# A helical minibinder against a tRNA deaminase

The target is the tRNA-specific adenosine deaminase of *Buchnera aphidicola* subsp. *Schizaphis graminum*, an enzyme that converts adenosine to inosine in a tRNA anticodon. The site is a mostly helical surface where tyrosines and nonpolar side chains lie among lysines and glutamates.

Target sequence: MKSNRDSYWMKIALKYAYYAEENGEVPIGAILVFQEKIIGTGWNSVISQNDSTAHAEIIALREAGRNIKNYRLVNTTLYVTLQPCMMCCGAIINSRIKRLVFGASYKDLKKNPFLKKIFINLEKNKLKIKKHIMRNECAKILSNFFKNKRF

Starting binder, 85 residues: MTPLEEAFLNTLFALHALLMDDEVTDHEEDLLIPAYRRVKRYVLRNQITARTAREVIRQLRAIIADGGVSERVKGPLRRMVRALQ

Predicted complex (target, then binder):
Amino acid sequence: MKSNRDSYWMKIALKYAYYAEENGEVPIGAILVFQEKIIGTGWNSVISQNDSTAHAEIIALREAGRNIKNYRLVNTTLYVTLQPCMMCCGAIINSRIKRLVFGASYKDLKKNPFLKKIFINLEKNKLKIKKHIMRNECAKILSNFFKNKRF
Amino acid sequence: MTPLEEAFLNTLFALHALLMDDEVTDHEEDLLIPAYRRVKRYVLRNQITARTAREVIRQLRAIIADGGVSERVKGPLRRMVRALQ
């Protein structure tokens, strides 16, 4: 089933979130998959790269573009452990990916009507979105990080 | 991803979930933290092998055998052991 394969890929994205945590970053991971192959990987690197745009999604999309030598990432699926922010939604549009799969939602994002409208427009423009794959696991690493639990 | 690698990831996520469980006691936490750190280290350093799986299994079994550990904790640990074998 498609959601069973989505959990398989999300586990790998979540591994990259643990890499981010180990490096003192907000623990978010992402992978881009084409035909059952990972063509891009990323984890949040804002602090380590001194780059406010170095989100997991951006890094994964850039790596994928380099790997296939094409900025159009058609027929790919992006897996990310947290719902994309406004900036990353723009990158997703420009990359022409087919599917977006995310794990956890930001609890405060329900209070952001602009982001809500962006997600509505993404689906209207043929992006397939699947939510809450491994939601609990993705949320737990974020909760651990923000509560400063060190284990 | 190999089946053993997937088992290690599932073990990592499950140990993390136990440590976030408010009903886990201080004693249980003291036993679980070293296991969580060991599995996390093996995953992040790409040290997923039959040997490291046996090391993790041995540690989880020691926790299962502890008289101060509840079935709430032992159940998930037994599932991890089975998956790692």

All structures and binding outcomes here are computed predictions, not measurements.

The binder meets the target mainly through its first two helices. Helix 1 runs from the target's Lys11 and Lys15, past Tyr18, to Asn144 and Phe151. Helix 2 lies alongside and also reaches the target's Tyr19, Glu21 and Glu22. Each mutant is made from the baseline, the best design so far, and compared with it.

## 1. Aspartate in place of Glu5, phenylalanine in place of Arg37

Glu5, in binder helix 1, forms a salt bridge with the target's Lys15. Arg37, in helix 2, only grazes the target's Arg150 and Phe151.

If this mutant is tested, it should come out far behind the baseline, and neither mutation is kept. The binder can no longer be placed reliably on the target. Aspartate may be too short for the salt bridge, or phenylalanine may suit the edge of the interface poorly, but the effects cannot be separated.

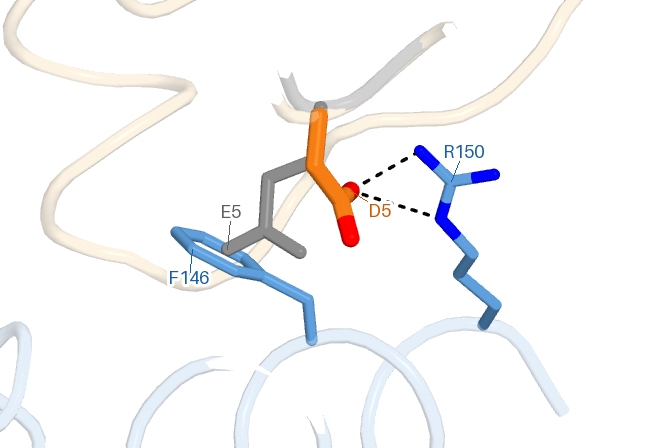
Aspartate (orange) in place of Glu5 (gray), with target Phe146 and Arg150 (blue) and the old binder superimposed on the new pose. Dashes in these pictures mark polar contacts in a single prediction; the discussion ignores those that don't recur across predictions.

## 2. Tyrosine in place of Glu6, asparagine in place of Phe13

Both positions lie in binder helix 1. Glu6 rests against the target's Lys11 and pairs with its charge, while Phe13 sits among the target's Lys11, Leu14, Tyr18 and Met134.

By the model's reckoning, this is a far weaker binder, so the baseline stands. No dependable binding arrangement emerges. The mutant gives up both a charge pair and a large nonpolar ring, and either loss could be responsible.

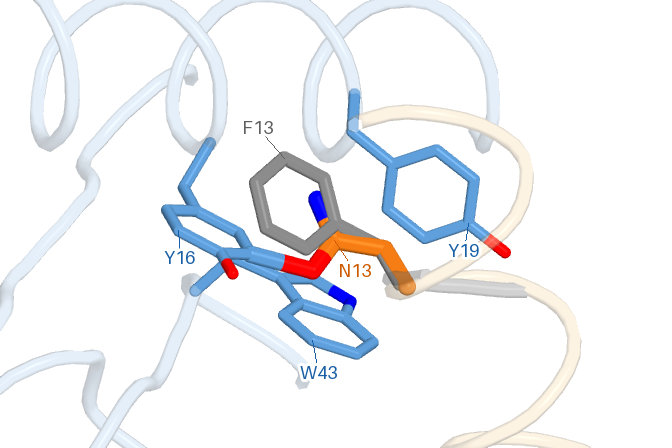
Asparagine in place of Phe13, with target Tyr16, Tyr19 and Trp43 and the old binder superimposed on the new pose.

## 3. Leucine in place of Met1, alanine in place of Leu44

Met1, at the binder's N-terminus, touches the target's Tyr8 and Ile12 and makes a backbone hydrogen bond to Tyr8. Leu44, in helix 2, lies against the target's Tyr18, Tyr19 and Glu22, with a backbone hydrogen bond to Tyr19.

After these mutations, the binder is predicted to bind much more loosely, and both are dropped. Its position is too uncertain for new contacts to be assigned. Alanine probably covers the tyrosines less well than leucine, although the change at position 1 may contribute.

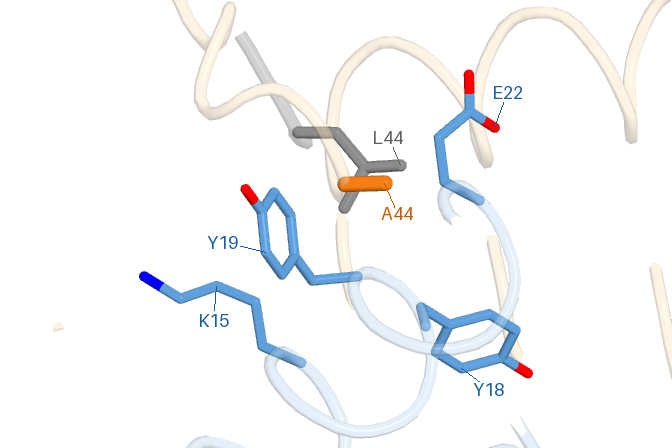
Alanine in place of Leu44, with target Lys15, Tyr18, Tyr19 and Glu22.

## 4. Tryptophan in place of Phe13, aspartate in place of Lys40

The binder's Phe13 occupies the patch around the target's Leu14 and Met134. Lys40, in binder helix 2, forms salt bridges with the target's Glu21 and Glu22.

For this pair the computed call is far worse, and the baseline is unchanged. The prediction settles on no convincing complex. Aspartate would bring a negative charge toward the glutamates, and tryptophan may be too bulky for its patch. Neither explanation is tested alone.

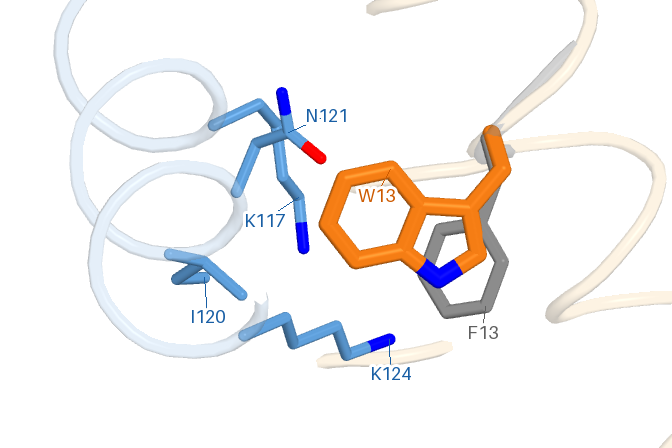
Tryptophan in place of Phe13, with target Lys117, Ile120, Asn121 and Lys124 and the old binder superimposed on the new pose.

## 5. Phenylalanine in place of Glu6, tryptophan in place of Ala17

In binder helix 1, Glu6 pairs with the target's Lys11, and the small Ala17 touches the target's Lys140.

If tested, this mutant is expected to fall far behind the baseline, so it is set aside. Its contacts cannot be read with confidence. Phenylalanine cannot form the salt bridge, and tryptophan may crowd a place where the helix runs close to the target. Either or both could matter.

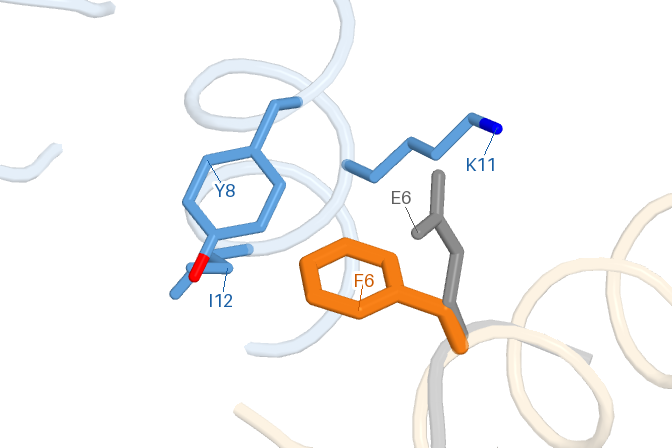
Phenylalanine in place of Glu6, with target Tyr8, Lys11 and Ile12.

## 6. Lysine in place of Leu9

Leu9, in binder helix 1, lies against the target's Lys11 and Lys15.

The model rates this mutant a far weaker binder than the baseline, and leucine stays. No trustworthy pose remains, and here a single mutation is responsible. A lysine has a hydrocarbon stem that leucine can rest on, but it ends in a positive charge. Adding another lysine between those of the target probably trades favorable packing for repulsion.

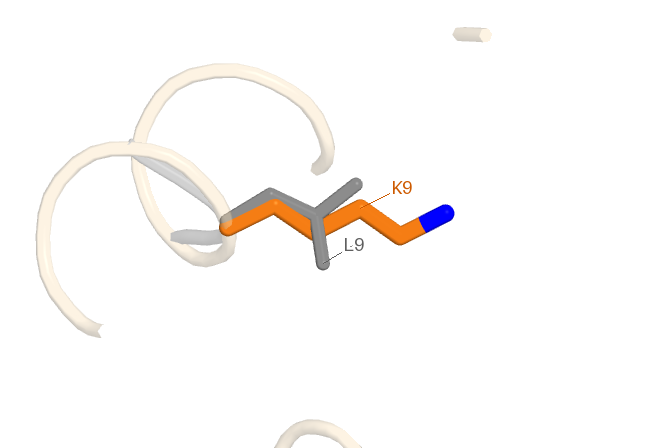
Lysine in place of Leu9, with the old binder superimposed on the new pose and no target residue near enough to draw.

## 7. Tyrosine in place of Lys40

From binder helix 2, Lys40 offers a positive charge to the target's Glu21 and Glu22.

With tyrosine here, the binder is expected to hold far more loosely, so the mutation is rejected. The modelled complex is again unreliable. Tyrosine can donate a hydrogen bond but cannot balance an acidic patch, which suggests that the charge is what matters. The double mutant carrying aspartate here fits that reading.

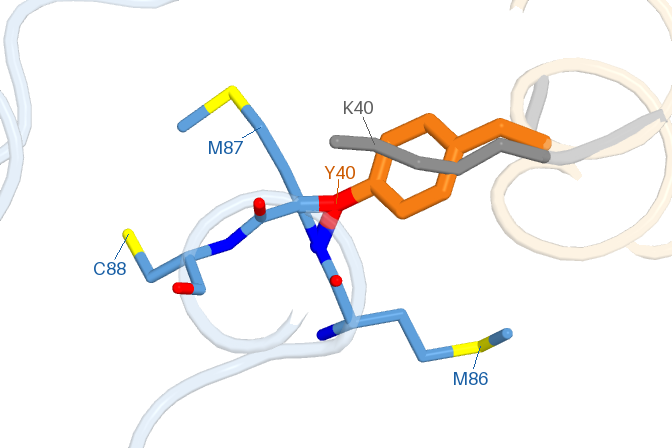
Tyrosine in place of Lys40, with target Met86, Met87 and Cys88 and the old binder superimposed on the new pose.

## 8. Alanine in place of Met20

Met20, late in binder helix 1, contacts the target's Ser143, Asn144 and Phe151.

The predicted verdict is better, and this mutant becomes the baseline. Ala20 gives up those contacts and touches the target's Lys140 instead. Methionine may have been an awkward fit against a partly polar surface, whereas alanine takes little room and favors a helix. A side chain that touches the target is not necessarily helping.

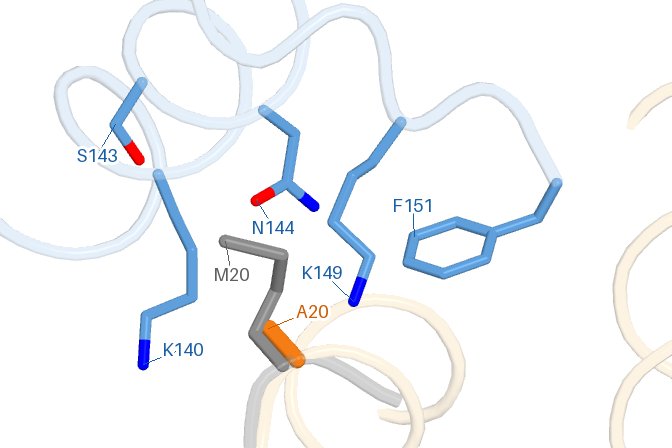
Alanine in place of Met20, with target Lys140, Ser143, Asn144, Lys149 and Phe151.

## 9. Isoleucine in place of Leu44

The binder's Leu44 covers the target's Tyr18, Tyr19 and Glu22, and its backbone hydrogen-bonds to Tyr19.

In a test, this mutant should come out about level with the baseline, which keeps its leucine. Ile44 still touches Tyr19 and Glu22 but loses Tyr18 and the hydrogen bond. Among other shifts, the binder's Lys40 loses its salt bridge to target Glu22, while the binder's Glu29 and Asp30 gain bridges to target Arg150. The gains and losses may roughly cancel.

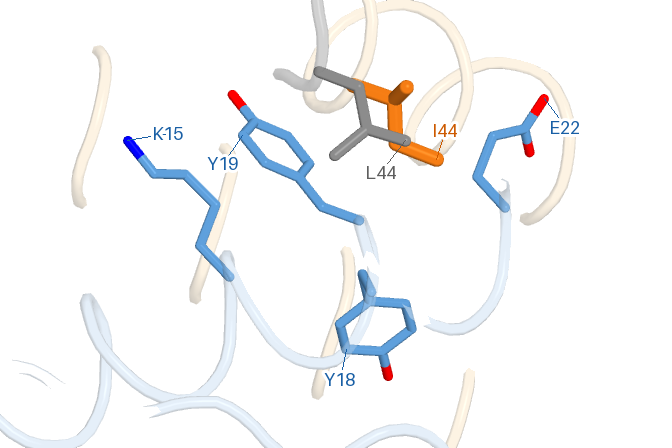
Isoleucine in place of Leu44, with target Lys15, Tyr18, Tyr19 and Glu22.

## 10. Aspartate in place of Asn10

Asn10, in binder helix 1, touches the target's Lys11 and forms a hydrogen bond with it.

By the model's reckoning, the aspartate mutant is a stronger binder, and Asp10 joins Ala20 in the baseline. The hydrogen bond becomes a salt bridge. Aspartate has almost the same shape as asparagine, so it probably adds electrostatic attraction with little rearrangement. The target's Lys11 now has an acidic partner here as well as at binder position 6.

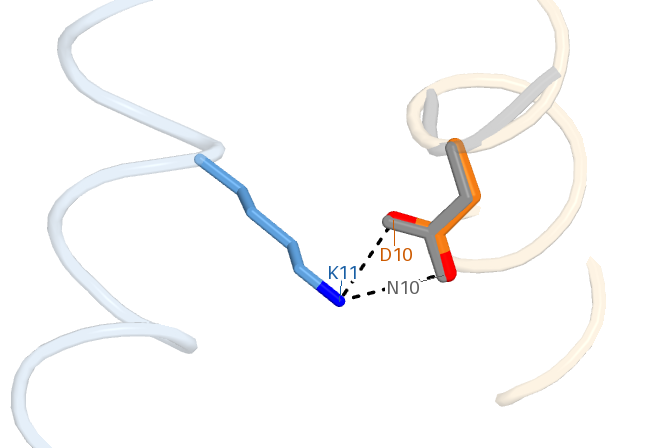
Aspartate in place of Asn10, with target Lys11.

## 11. Glycine in place of Glu23, arginine in place of Glu55

Glu23 lies in the loop after binder helix 1, and Glu55 in helix 3. Neither has a lasting contact with the target.

After both mutations, the binder is predicted to bind slightly more tightly, and both are carried forward. The new residues also stay clear of the target, though the binder's Ile33 regains a contact with target Phe151. The contacts do not clearly explain the small gain, which may be an indirect effect of loop flexibility or overall charge.

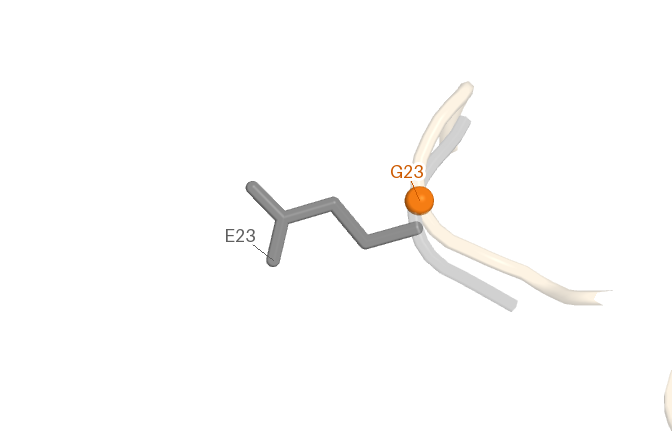
Glycine in place of Glu23, with no target residue near enough to draw.

## 12. Glycine in place of Ala17

In the current baseline, Ala17 of binder helix 1 only brushes the target's Lys140.

The computed call is no real difference, and alanine is retained. Gly17 makes the same faint contact. Nearby, the binder's His16 loses packing against target Lys140 and Asn144 but gains a hydrogen bond to Tyr18, and the binder's Glu5 and Arg37 pick up polar contacts. The methyl group at position 17 appears to contribute little on balance.

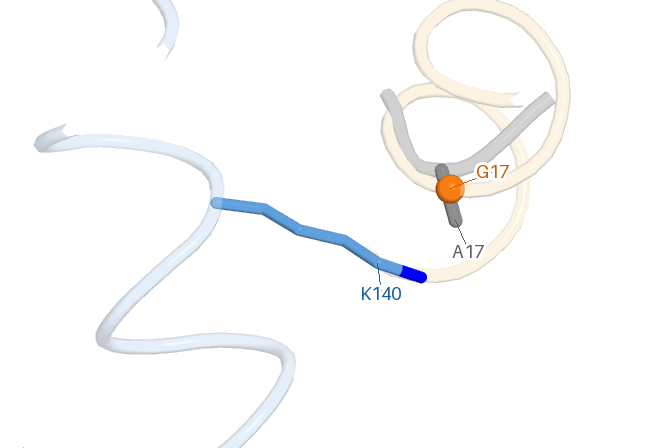
Glycine in place of Ala17, with target Lys140.

## 13. Tyrosine in place of Asp10

The binder's Asp10 forms a salt bridge with the target's Lys11.

If the tyrosine mutant is tested, it should trail the baseline by a wide margin, so aspartate stays. Tyr10 finds no consistent partner, and the binder's Glu6 and Ile33 lose their packing against target Lys11 and Phe151, respectively. New contacts from the binder's His16 and Ala20 apparently do not compensate. Taken together, the variants at position 10 suggest that a short polar side chain can engage the lysine, and that a negative one does so best.

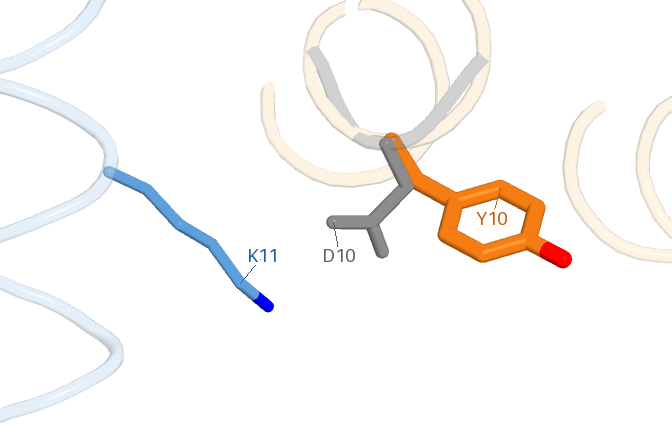
Tyrosine in place of Asp10, with target Lys11.

## 14. Leucine in place of Phe13

Phe13, midway along binder helix 1, contacts the target's Lys11, Leu14, Tyr18 and Met134.

The model makes this mutant a weaker binder than the baseline, and it is not kept. Leu13 still touches Leu14 and Tyr18 and adds the target's Glu137, but it loses Lys11 and Met134. The binder's Tyr36 also parts from target Tyr18. Nonpolar character alone seems insufficient, probably because the broad, flat ring fills this patch more fully.

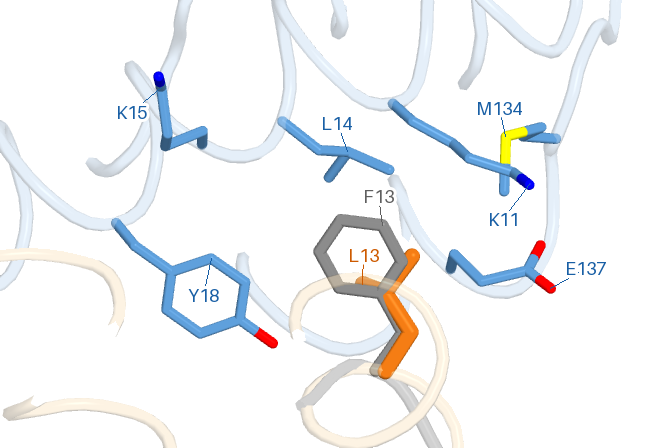
Leucine in place of Phe13, with target Lys11, Leu14, Lys15, Tyr18, Met134 and Glu137.

## 15. Phenylalanine in place of Met1, tyrosine in place of Phe13

The binder's Met1 lies on the target's Tyr8 and Ile12, while its Phe13 spans the target's Lys11, Leu14, Tyr18 and Met134.

After these mutations, the binder is expected to bind more loosely, and the baseline stands. Both new residues keep the old contacts. Phe1 also reaches target Lys15, and Tyr13 adds hydrogen bonds to the target backbone at Lys11 and Lys15, so the contacts alone do not explain the decline. Burying a hydroxyl may cost more than those bonds repay, but Phe1 could equally be responsible.

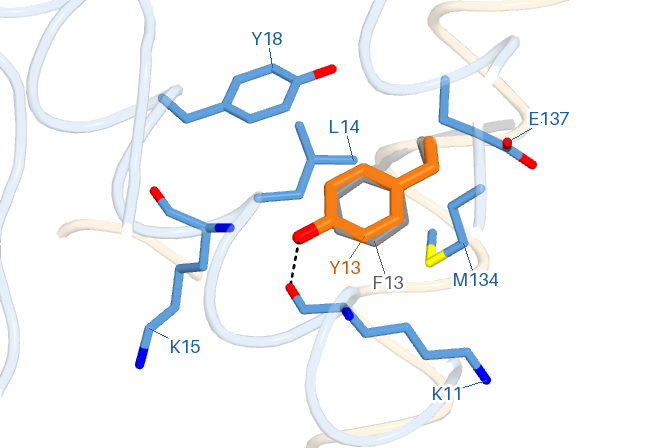
Tyrosine in place of Phe13, with target Lys11, Leu14, Lys15, Tyr18, Met134 and Glu137.

## What the predictions favor

The best design has aspartate in place of Asn10, alanine in place of Met20, glycine in place of Glu23 and arginine in place of Glu55. It is predicted to bind far better than the starting design, with a confidently modelled interface.

Its sequence: MTPLEEAFLDTLFALHALLADDGVTDHEEDLLIPAYRRVKRYVLRNQITARTARRVIRQLRAIIADGGVSERVKGPLRRMVRALQ

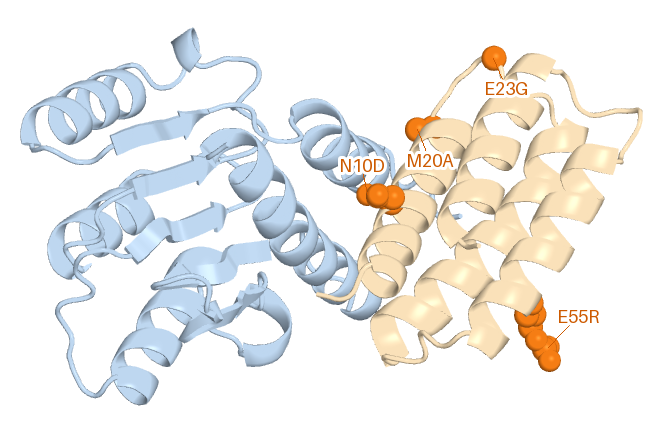
The whole complex, with the target pale blue, the binder pale orange and the side chains that differ from the start as orange spheres.

The predictions favor a nonpolar center flanked by matched charges. At the center, binder position 13 does best with phenylalanine against the target's Leu14, Tyr18 and Met134, and position 9 with leucine across the stems of the target's Lys11 and Lys15. On one flank, position 10 favors a short acid facing target Lys11, supported by the binder's Glu6. On the other, position 40 favors a positive charge facing target Glu21 and Glu22.

A sizeable aliphatic residue, either leucine or isoleucine, suits binder position 44, while small residues suit positions 17 and 20. The binder's Met1 covers target Tyr8 and Ile12, and its Leu12, His16, Leu19, Ile33, Tyr36 and Arg37 complete the modelled surface around target Tyr18 and Phe151, though none of these is mutated alone.

The clearest things to avoid are a positive charge at position 9, a neutral aromatic ring replacing the charge at 10 or 40, a smaller side chain at 13, and the bulk of methionine at 20. On this target, predicted binding appears to depend more on matching charge and size than on adding contacts.